Target, a DUF3253 domain-containing protein from Hyphomicrobiales: MADDALIETTLLDLVAERGAGKTVCPSEVARALGGPHPDGWGPLMQPVRRVAVRLAKAGRIAILRKGRPVDPDDFRGIYRLGPPASGPGSQSGV

Starting antibody Fv: VH: EVQLVQSGAEVKKPGSSVKVSCKASGGTFSRYSISWVRQAPGQGLEWMGGIYIYYGTTNYAQKFQGRVTITADESTSTAYMELSSLRSEDTAVYYCARAVDPQILYFESWGQGTLVTVSS VL: NFMLTQPHSVSESPGKTVTISCTRSSGGPLPTHLYWYQQRPGSAPTTVIYRGTNRPSGVPDRFSGSIDSSSNSASLTISGLKTEDEADYYCQSTPLLTSRRVFGGGTKLTVL

This is the structural model for those sequences.
């Protein structure tokens, strides 16, 4: 519980710090909490993914692969974290 | 319960170096992140850099890059900060501060401070 | 560039409430990883708030912290002021991409 809240706060801070139109690697969230060595941050990668999925489903972030938002309930492999997506085309001409 | 005890005050000449120690007791030293923070007379706190003990990984403030070296000795539970090419504006109280995984961003305890005076 | 601005000084009477602000003055949002330290004259700093709102064990509950995203600021609030609260107070945050620590300029609290 407390660990998920700490991960959430850290994830949101990093996405905001990186800025609009940019993304962060989930390992950056893990390293900010567990330190620079893989033995410290590696075990945090699954909790980070769980929190990222929850935040993406709540519309607070986007999970991306190769620059595209993915379904937070159905994705595999390397992913990035970014600001919430408005969906394809929502930025164009409104 | 975790205590950080620093070495005593020092008087240094310009151009020399100073090495301040910070001995930790309590907890698991290898899980510590030790930062060094200084405070010039009448001034605020200034972060200099830190070390994640387990792997010896350091991060330095850009202002001090090239002049500061932070090290640790696990066998004595002691961290060190060495500042070289001292100038009068380096006169300050130097503090060590400890963070512990998984909250390595949070200074949970502070040493008592070490006054370093740089004068000719 | 990441800078934290605090009022230089604040004062208030014993038993009253004081609020000390910490504002990010350069562009971008203030992180919620924000910490408050108390430093009495001649003493080392001690932590009174961590991660914006949390108190370490042993810190009185009259100390509280908050983050206000609309004003891009954090606040330390001390209620029921005591003469022993007279100290300098520093906020500190960390740009997480660099892991470098940034302190505010400090606020001198006088209890009159």
């Amino acid at each position: 519980m407390a660990d998920d809240a700490l991960i959430e706060t850290t994830l949101l801070d990093l996405v905001a710090e990186r800025g609009a139109g940019k993304t962060v690697c989930p390992s950056e969230v893990a390293r900010a909490l567990g330190g620079p060595h893989p033995d410290g941050w590696g075990p945090l990668m699954q909790p980070v993914r769980r929190v990222a999925v929850r935040l993406a489903k709540a519309g607070r972030i986007a999970i991306l692969r190769k620059g595209r938002p993915v379904d937070p309930d159905d994705f595999r492999g390397i992913y990035r974290l970014g600001p919430p997506a408005s969906g394809p085309g929502s930025q164009s001409g409104v | 319960e975790v205590q950080l005890v620093q070495s005593g005050a020092e008087v240094k000449k310009p151009g020399s170096s100073v090495k301040v120690s910070c001995k930790a007791s309590g907890g698991t030293f290898s899980r510590y992140s030790i930062s060094w923070v200084r405070q010039a007379p009448g001034q605020g706190l200034e972060w200099m850099g830190g070390i994640y003990i387990y792997y010896g990984t350091t991060n330095y403030a850009q202002k001090f890059q090239g002049r500061v070296t932070i090290t640790a000795d696990e066998s004595t539970s002691t961290a060190y900060m060495e500042l070289s090419s001292l100038r009068s504006e380096d006169t300050a109280v130097y503090y060590c501060a400890r963070a512990v995984d998984p909250q390595i961003l949070y200074f949970e305890s502070w040493g008592q401070g070490t006054l370093v005076t740089v004068s000719s | 560039n990441f800078m934290l601005t605090q009022p230089h000084s604040v004062s208030e009477s014993p038993g009253k409430t004081v609020t000390i602000s910490c504002t990010r003055s350069s562009g971008g949002p203030l992180p919620t990883h924000l910490y408050w330290y108390q430093q009495r004259p001649g003493s080392a700093p001690t932590t009174v708030i961590y991660r914006g709102t949390n108190r370490p064990s042993g810190v009185p509950d009259r100390f509280s912290g908050s983050i206000d995203s609309s004003s891009n600021s954090a606040s330390l609030t001390i209620s029921g002021l005591k003469t022993e609260d007279e100290a300098d107070y520093y906020c500190q945050s960390t740009p997480l991409l660099t892991s470098r620590r940034v302190f505010g300029g400090g606020t001198k609290l006088t209890v009159l």

The site combined a helical stretch of the target, from Leu6 to Arg18, with a second patch from Ala32 to Gly40 that included the Gly35–Pro36–His37 loop. VL mainly engaged the first, while CDR-H2 of VH lay against the loop and CDR-H3 reached Leu6. Below, antibody residues carry VH or VL, and unprefixed residues belong to the target. Numbering runs sequentially along each chain.

All structures and binding outcomes here were predicted, not measured. Each mutant was built on and compared with the template, meaning the best design up to that point.

## Mutant 1: VH P102I

The predicted change in binding for VH P102I was negligible. In CDR-H3, the proline had only grazed Leu6 and Leu33, whereas isoleucine rested against Gly34. The new contact brought no evident advantage, and the starting design remained the template.

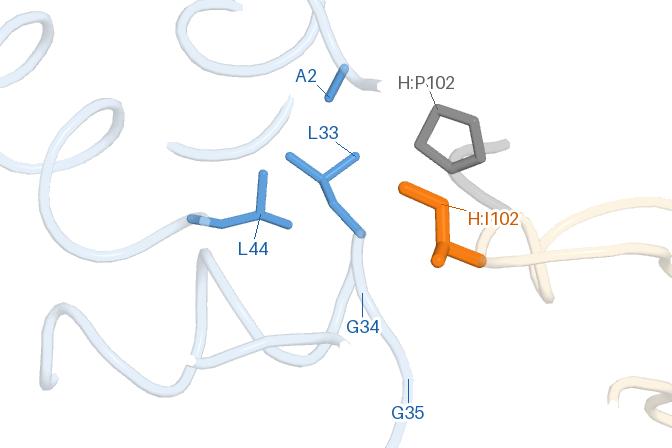
VH P102I near target Leu33, Gly34 and Gly35, with the old side chain gray, the new one orange and target residues blue. Here and below, any dashes link polar atoms that lie close in one sampled model; the discussion ignores those that don't recur across predictions.

## Mutant 2: VL L96N

The modelled affinity conferred by VL L96N trailed far behind that of the template. This CDR-L3 leucine had packed against Thr10 and Leu14 and made a backbone hydrogen bond to Glu17. With asparagine, no reliable pose emerged. A polar amide was probably a poor replacement for a hydrocarbon beside Leu14.

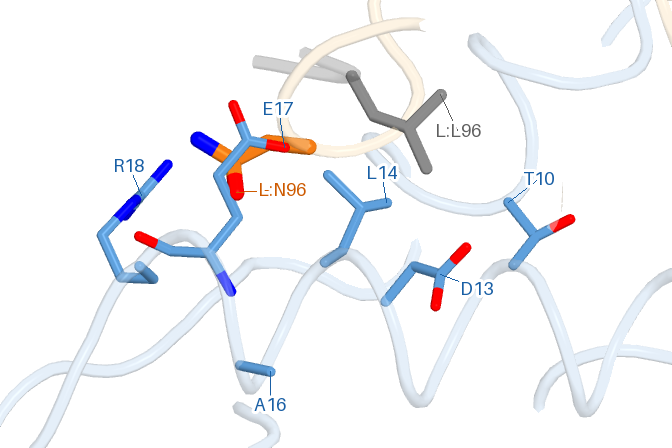
VL L96N laid onto the template's pose, beside target Thr10, Leu14 and Glu17.

## Mutant 3: VH I104H/L105F

With VH I104H/L105F, predicted affinity improved. In CDR-H3, VH Leu105 had scarcely reached Ala32, but phenylalanine packed against both Ala32 and Leu33. VH Ile104 had brushed Ala32, Leu33 and Gly35, and histidine brushed only Leu33. The phenyl ring plausibly covered this nonpolar patch better, although neither substitution was tested alone. The double mutant became the template.

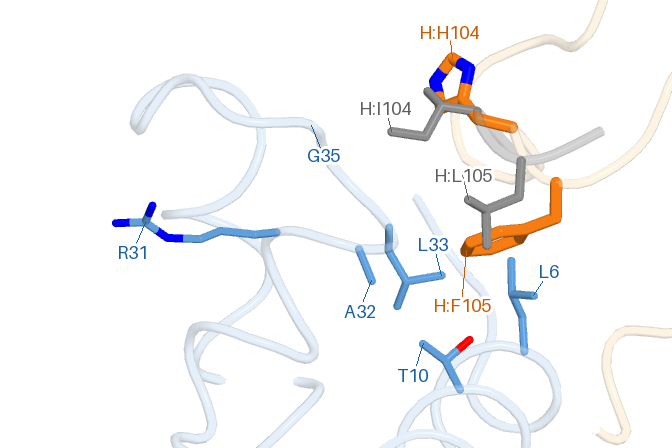
VH I104H/L105F with target Ala32, Leu33 and Gly35.

## Mutant 4: VL L96K

The binder received VL L96K, and the computed outcome for binding was a steep decline. As with asparagine, the complex could not be modelled with confidence. Lysine offered a long aliphatic stem but ended in a charge, which suggested that the surface at Thr10 and Leu14 preferred a wholly nonpolar partner, despite the acidic residues nearby.

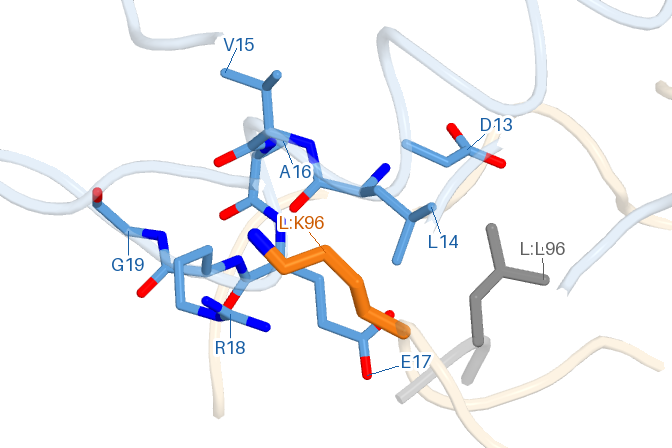
VL L96K superimposed on the template's pose, near target Asp13, Leu14 and Glu17.

## Mutant 5: VL P31G

VL P31G was expected to weaken binding. Proline and glycine alike made only glancing contact with Asp13, but nearby VL His33 lost its packing against Thr9. The proline may have acted indirectly, holding CDR-L1 in a shape that flexible glycine could not maintain.

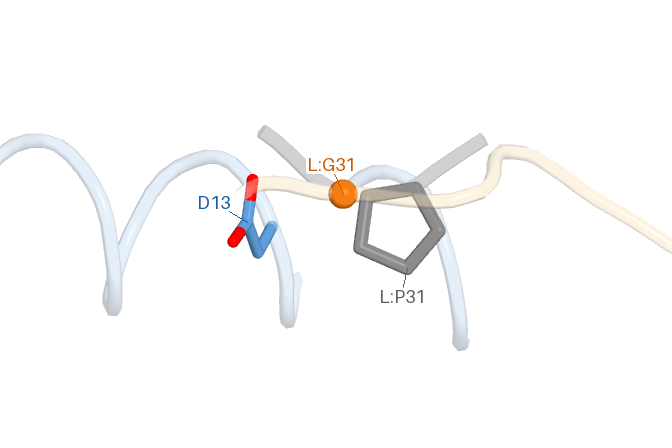
VL P31G beside target Asp13.

## Mutant 6: VH D101T

For VH D101T, predicted binding showed essentially no change. The CDR-H3 aspartate had skimmed Leu33, while threonine settled against Gly34. As in the first mutant, added packing on this glycine gave no clear benefit, and the substitution was not kept.

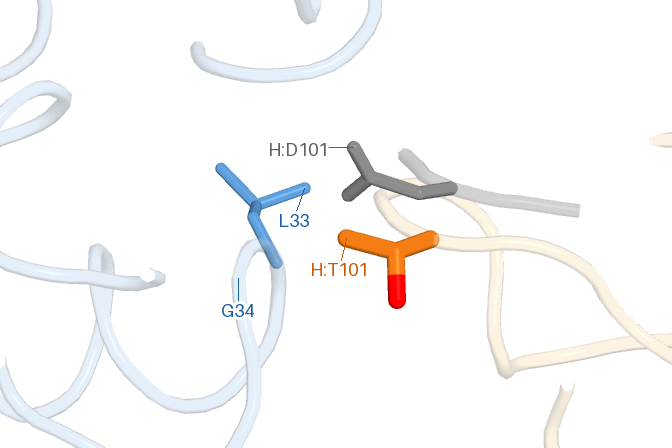
VH D101T with target Leu33 and Gly34.

## Mutant 7: VH T57D

The modelled affinity conferred by VH T57D exceeded that of the template. Both residues lay against Pro36 from CDR-H2. Elsewhere, VH Pro102 gained packing on Leu33 and VL His33 lost packing on Asp13. The interface may have shifted a little, but the local contacts did not explain the gain. VH Asp57 was carried forward.

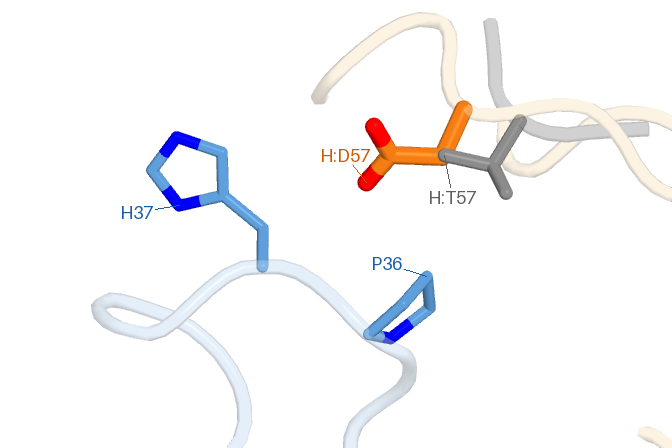
VH T57D beside target Pro36 and His37.

## Mutant 8: VH D101Q/F105L

With VH D101Q/F105L, predicted affinity was compromised. Glutamine hydrogen-bonded to the backbone of Gly34, which aspartate had only brushed. Returning to leucine, however, traded packing on Ala32 for faint contacts with Thr10, Ala32 and Leu33. VH Tyr55 also came away from Asp39 and Gly40, and VH Pro102 from Leu6. The result fitted a useful role for the phenylalanine without isolating it.

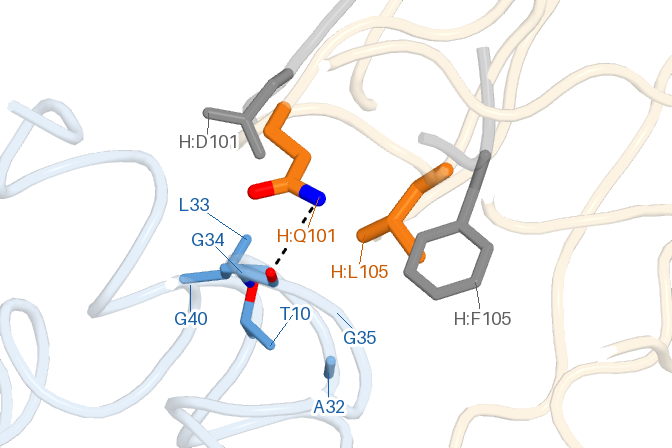
VH D101Q/F105L near target Thr10, Ala32, Leu33 and Gly34.

## Mutant 9: VL P29Y

The substitution VL P29Y produced a decline in computed binding. In CDR-L1, proline had rested on Ala16. Tyrosine covered Asp13, Ala16 and Glu17 and hydrogen-bonded to Asp13, so the contacts alone did not account for the decline. Losing proline's restraint on the loop may have cost more than they returned.

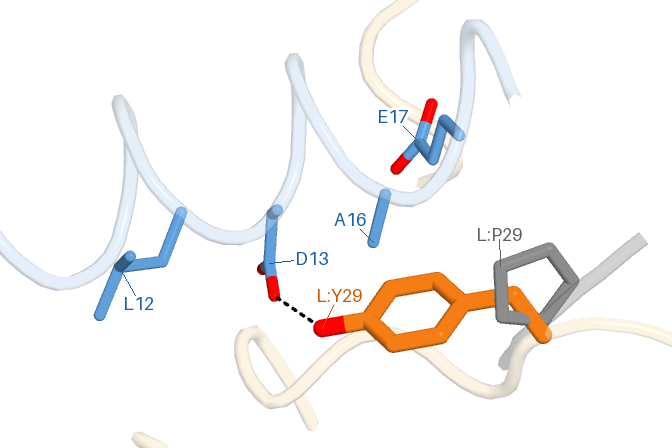
VL P29Y with target Asp13, Ala16 and Glu17.

## Mutant 10: VH Y55S

VH Y55S was expected to improve binding. The CDR-H2 tyrosine had spanned His37, Asp39 and Gly40, and serine retained only His37. Its neighbour VH Tyr54, however, now packed against His37 and hydrogen-bonded to the backbones of Gly34 and His37. Removing one ring apparently made room for the adjacent one to engage the target. This mutant became the template.

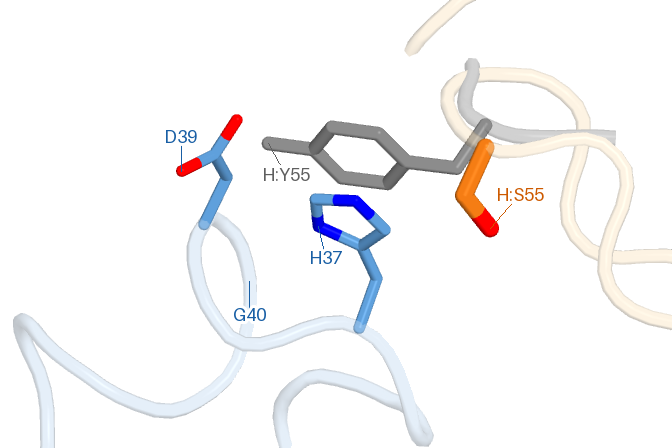
VH Y55S beside target His37, Asp39 and Gly40.

## Mutant 11: VH S55F

The predicted change in binding for VH S55F was a large decrease. Phenylalanine added Asp39 and Gly40 to serine's His37 contact, much as tyrosine had, and VH Tyr54 lost its newly gained interactions with Gly34 and His37. This strengthened the inference that a ring at VH position 55 obstructed its neighbour.

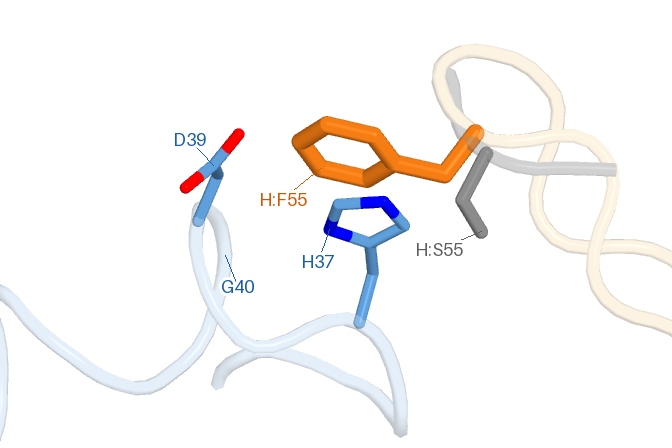
VH S55F beside target His37, Asp39 and Gly40.

## Mutant 12: VL P95D

The modelled affinity of VL P95D fell far short of the template's. The CDR-L3 proline had lightly touched Glu17, and aspartate made no consistent target contact. Next door, VL Leu96 lost its Thr10 packing and its backbone hydrogen bond to Glu17, suggesting that proline had positioned the loop. VH Pro102 also exchanged Leu33 for Met1. Neither a salt bridge from VL Arg24 to Glu17 nor packing of VH Phe105 on Leu33 compensated.

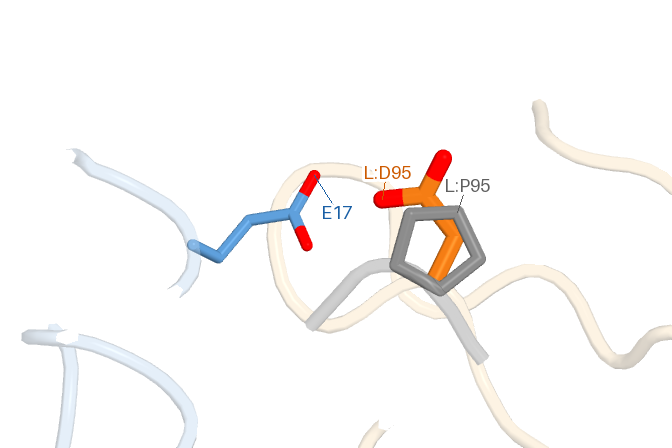
VL P95D near target Glu17.

## Mutant 13: VL L97Y

With VL L97Y, predicted affinity was roughly unaltered. The CDR-L3 leucine had contacted Leu14, Glu17 and Arg18, with a backbone hydrogen bond to Glu17. Tyrosine kept only the packing on Glu17, and VL Leu96 also lost its bond to that residue. A new salt bridge between VL Arg24 and Glu17 may have offset these losses. The template kept leucine.

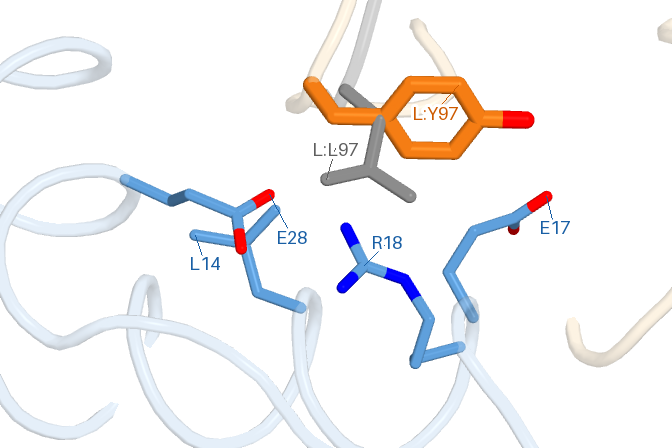
VL L97Y with target Leu14, Glu17 and Arg18.

## Mutant 14: VL L97P

The binder received VL L97P, and computed binding declined sharply. No trustworthy pose was available to compare with leucine's contacts at Leu14, Glu17 and Arg18. Because tyrosine had been tolerated, the likely problem was the backbone: proline lacks an amide hydrogen and restricts the shapes a loop can adopt.

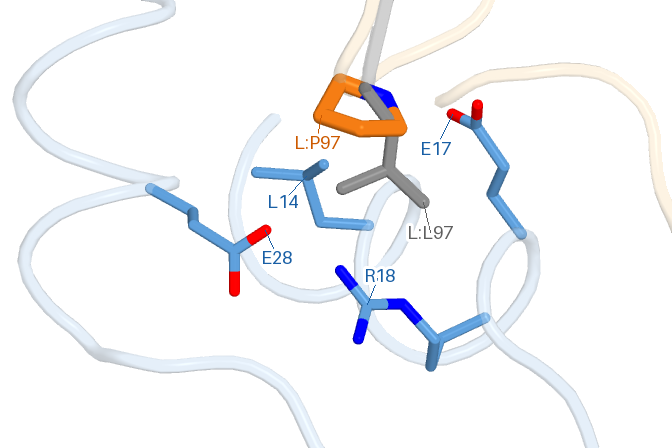
VL L97P placed on the template's pose, near target Leu14, Glu17 and Arg18.

## Mutant 15: VH Y52N/VL R51G

VH Y52N/VL R51G was expected to weaken binding greatly. VH Tyr52 in CDR-H2 had lain against Gly35 and Pro36, and VL Arg51 in CDR-L2 against Leu6. The mutant could not be placed confidently on the target. Shrinking both side chains probably removed support at separate parts of the site, but their individual effects remained unresolved.

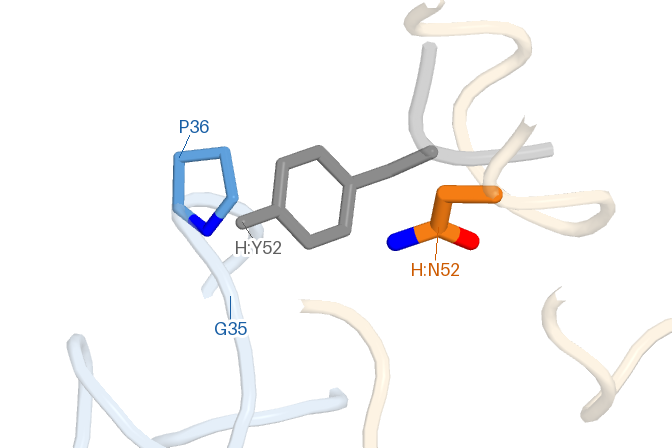
The VH Y52N substitution with target Gly35 and Pro36.

## Mutant 16: VH Y52F/VL H33V

For VH Y52F/VL H33V, predicted binding dropped steeply. Phenylalanine preserved the packing on Gly35 and Pro36. In CDR-L1, valine kept histidine's Thr9 contact and backbone hydrogen bond to Asp13, but lost both packing and hydrogen bonding at Thr10. VL Leu96 also left Thr10, VH Pro102 left Leu6, and VH Tyr54 lost its bond to His37, while VL gained other contacts at Asp13 and Glu17. Disengagement from Thr10 was a plausible cause, though the missing tyrosine hydroxyl could also have mattered.

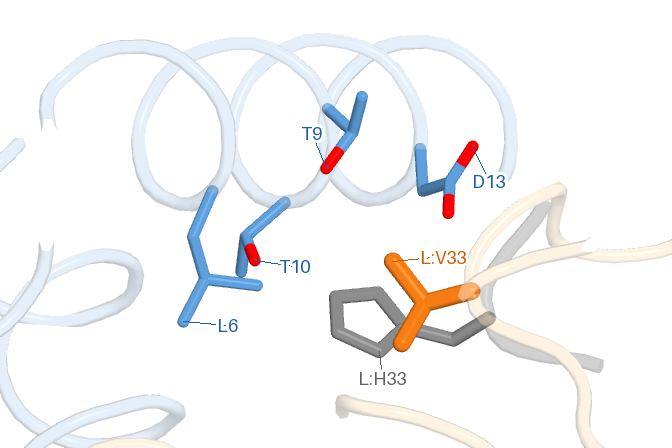
The VL H33V substitution with target Thr9, Thr10 and Asp13.

## Mutant 17: VH Y52I

The modelled affinity conferred by VH Y52I lay far below that of the template. Isoleucine hardly reached Gly35 and Pro36, where tyrosine had packed. VH Tyr54 lost its His37 hydrogen bond and Gly40 packing, and VH Pro102 lost Leu6, although VL Arg51 gained Thr9. Aromatic faces stack well against proline, and a branched aliphatic group probably could not reproduce that fit.

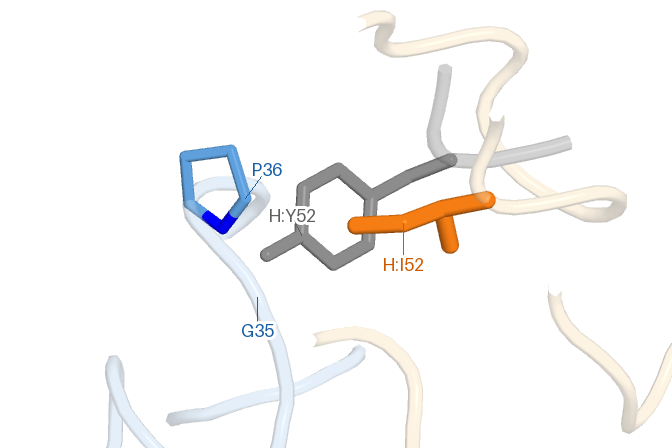
VH Y52I beside target Gly35 and Pro36.

## Mutant 18: VL P95N

With VL P95N, predicted affinity was reduced. Asparagine lost proline's slight contact with Glu17 and caused the same rearrangements as aspartate, including the loss of VL Leu96 interactions with Thr10 and Glu17. Both results pointed to a structural role for proline. Aspartate's heavier penalty may have reflected its negative charge near Glu17.

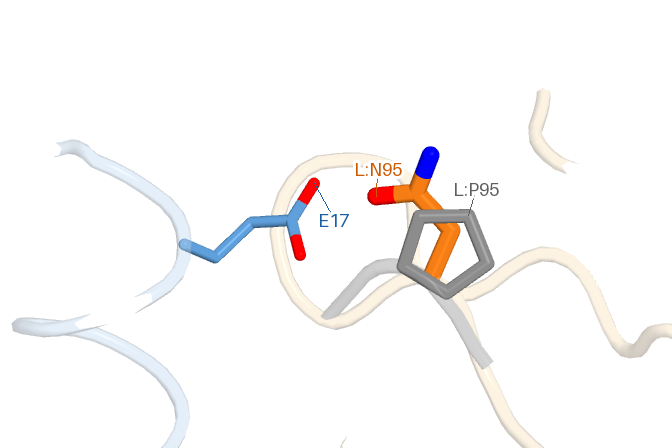
VL P95N near target Glu17.

## The resulting design

The best design was mutant 10, carrying VH Y55S/T57D/I104H/L105F with VL unchanged. Its predicted binding was far better than that of the starting antibody, and its interface was modelled with confidence.

Final sequence: VH: EVQLVQSGAEVKKPGSSVKVSCKASGGTFSRYSISWVRQAPGQGLEWMGGIYIYSGDTNYAQKFQGRVTITADESTSTAYMELSSLRSEDTAVYYCARAVDPQHFYFESWGQGTLVTVSS VL: NFMLTQPHSVSESPGKTVTISCTRSSGGPLPTHLYWYQQRPGSAPTTVIYRGTNRPSGVPDRFSGSIDSSSNSASLTISGLKTEDEADYYCQSTPLLTSRRVFGGGTKLTVL

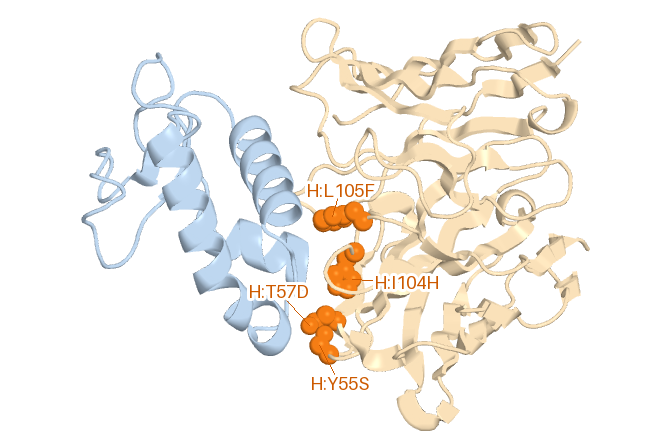
The whole final complex, with the target pale blue, the binder pale orange and the substituted side chains as orange spheres.

Along the target's Leu6–Arg18 helix, the predictions favored keeping the original VL contacts: nonpolar VL Leu96 against Thr10 and Leu14, leucine or tyrosine at VL position 97, and probably VL His33 bonded to Thr10. VL Thr32 bonded to Asp13, and VL Arg51 and VH Gln103 met Leu6, but their individual importance was not established.

At the Ala32–Gly40 patch, they favored an aromatic ring at VH position 52, with tyrosine best supported, and a small residue at VH position 55 that let VH Tyr54 reach the target backbone. They also preferred VH Asp57 beside Pro36, and VH Phe105 over Ala32 in combination with VH His104.

The changes to avoid were a polar or charged residue at VL position 96, proline at VL position 97, a ring at VH position 55, and replacement of VL Pro29, VL Pro31 or VL Pro95. Extra contacts alone did not reliably improve predicted binding, and several residues seemed to matter chiefly through how they positioned their neighbours.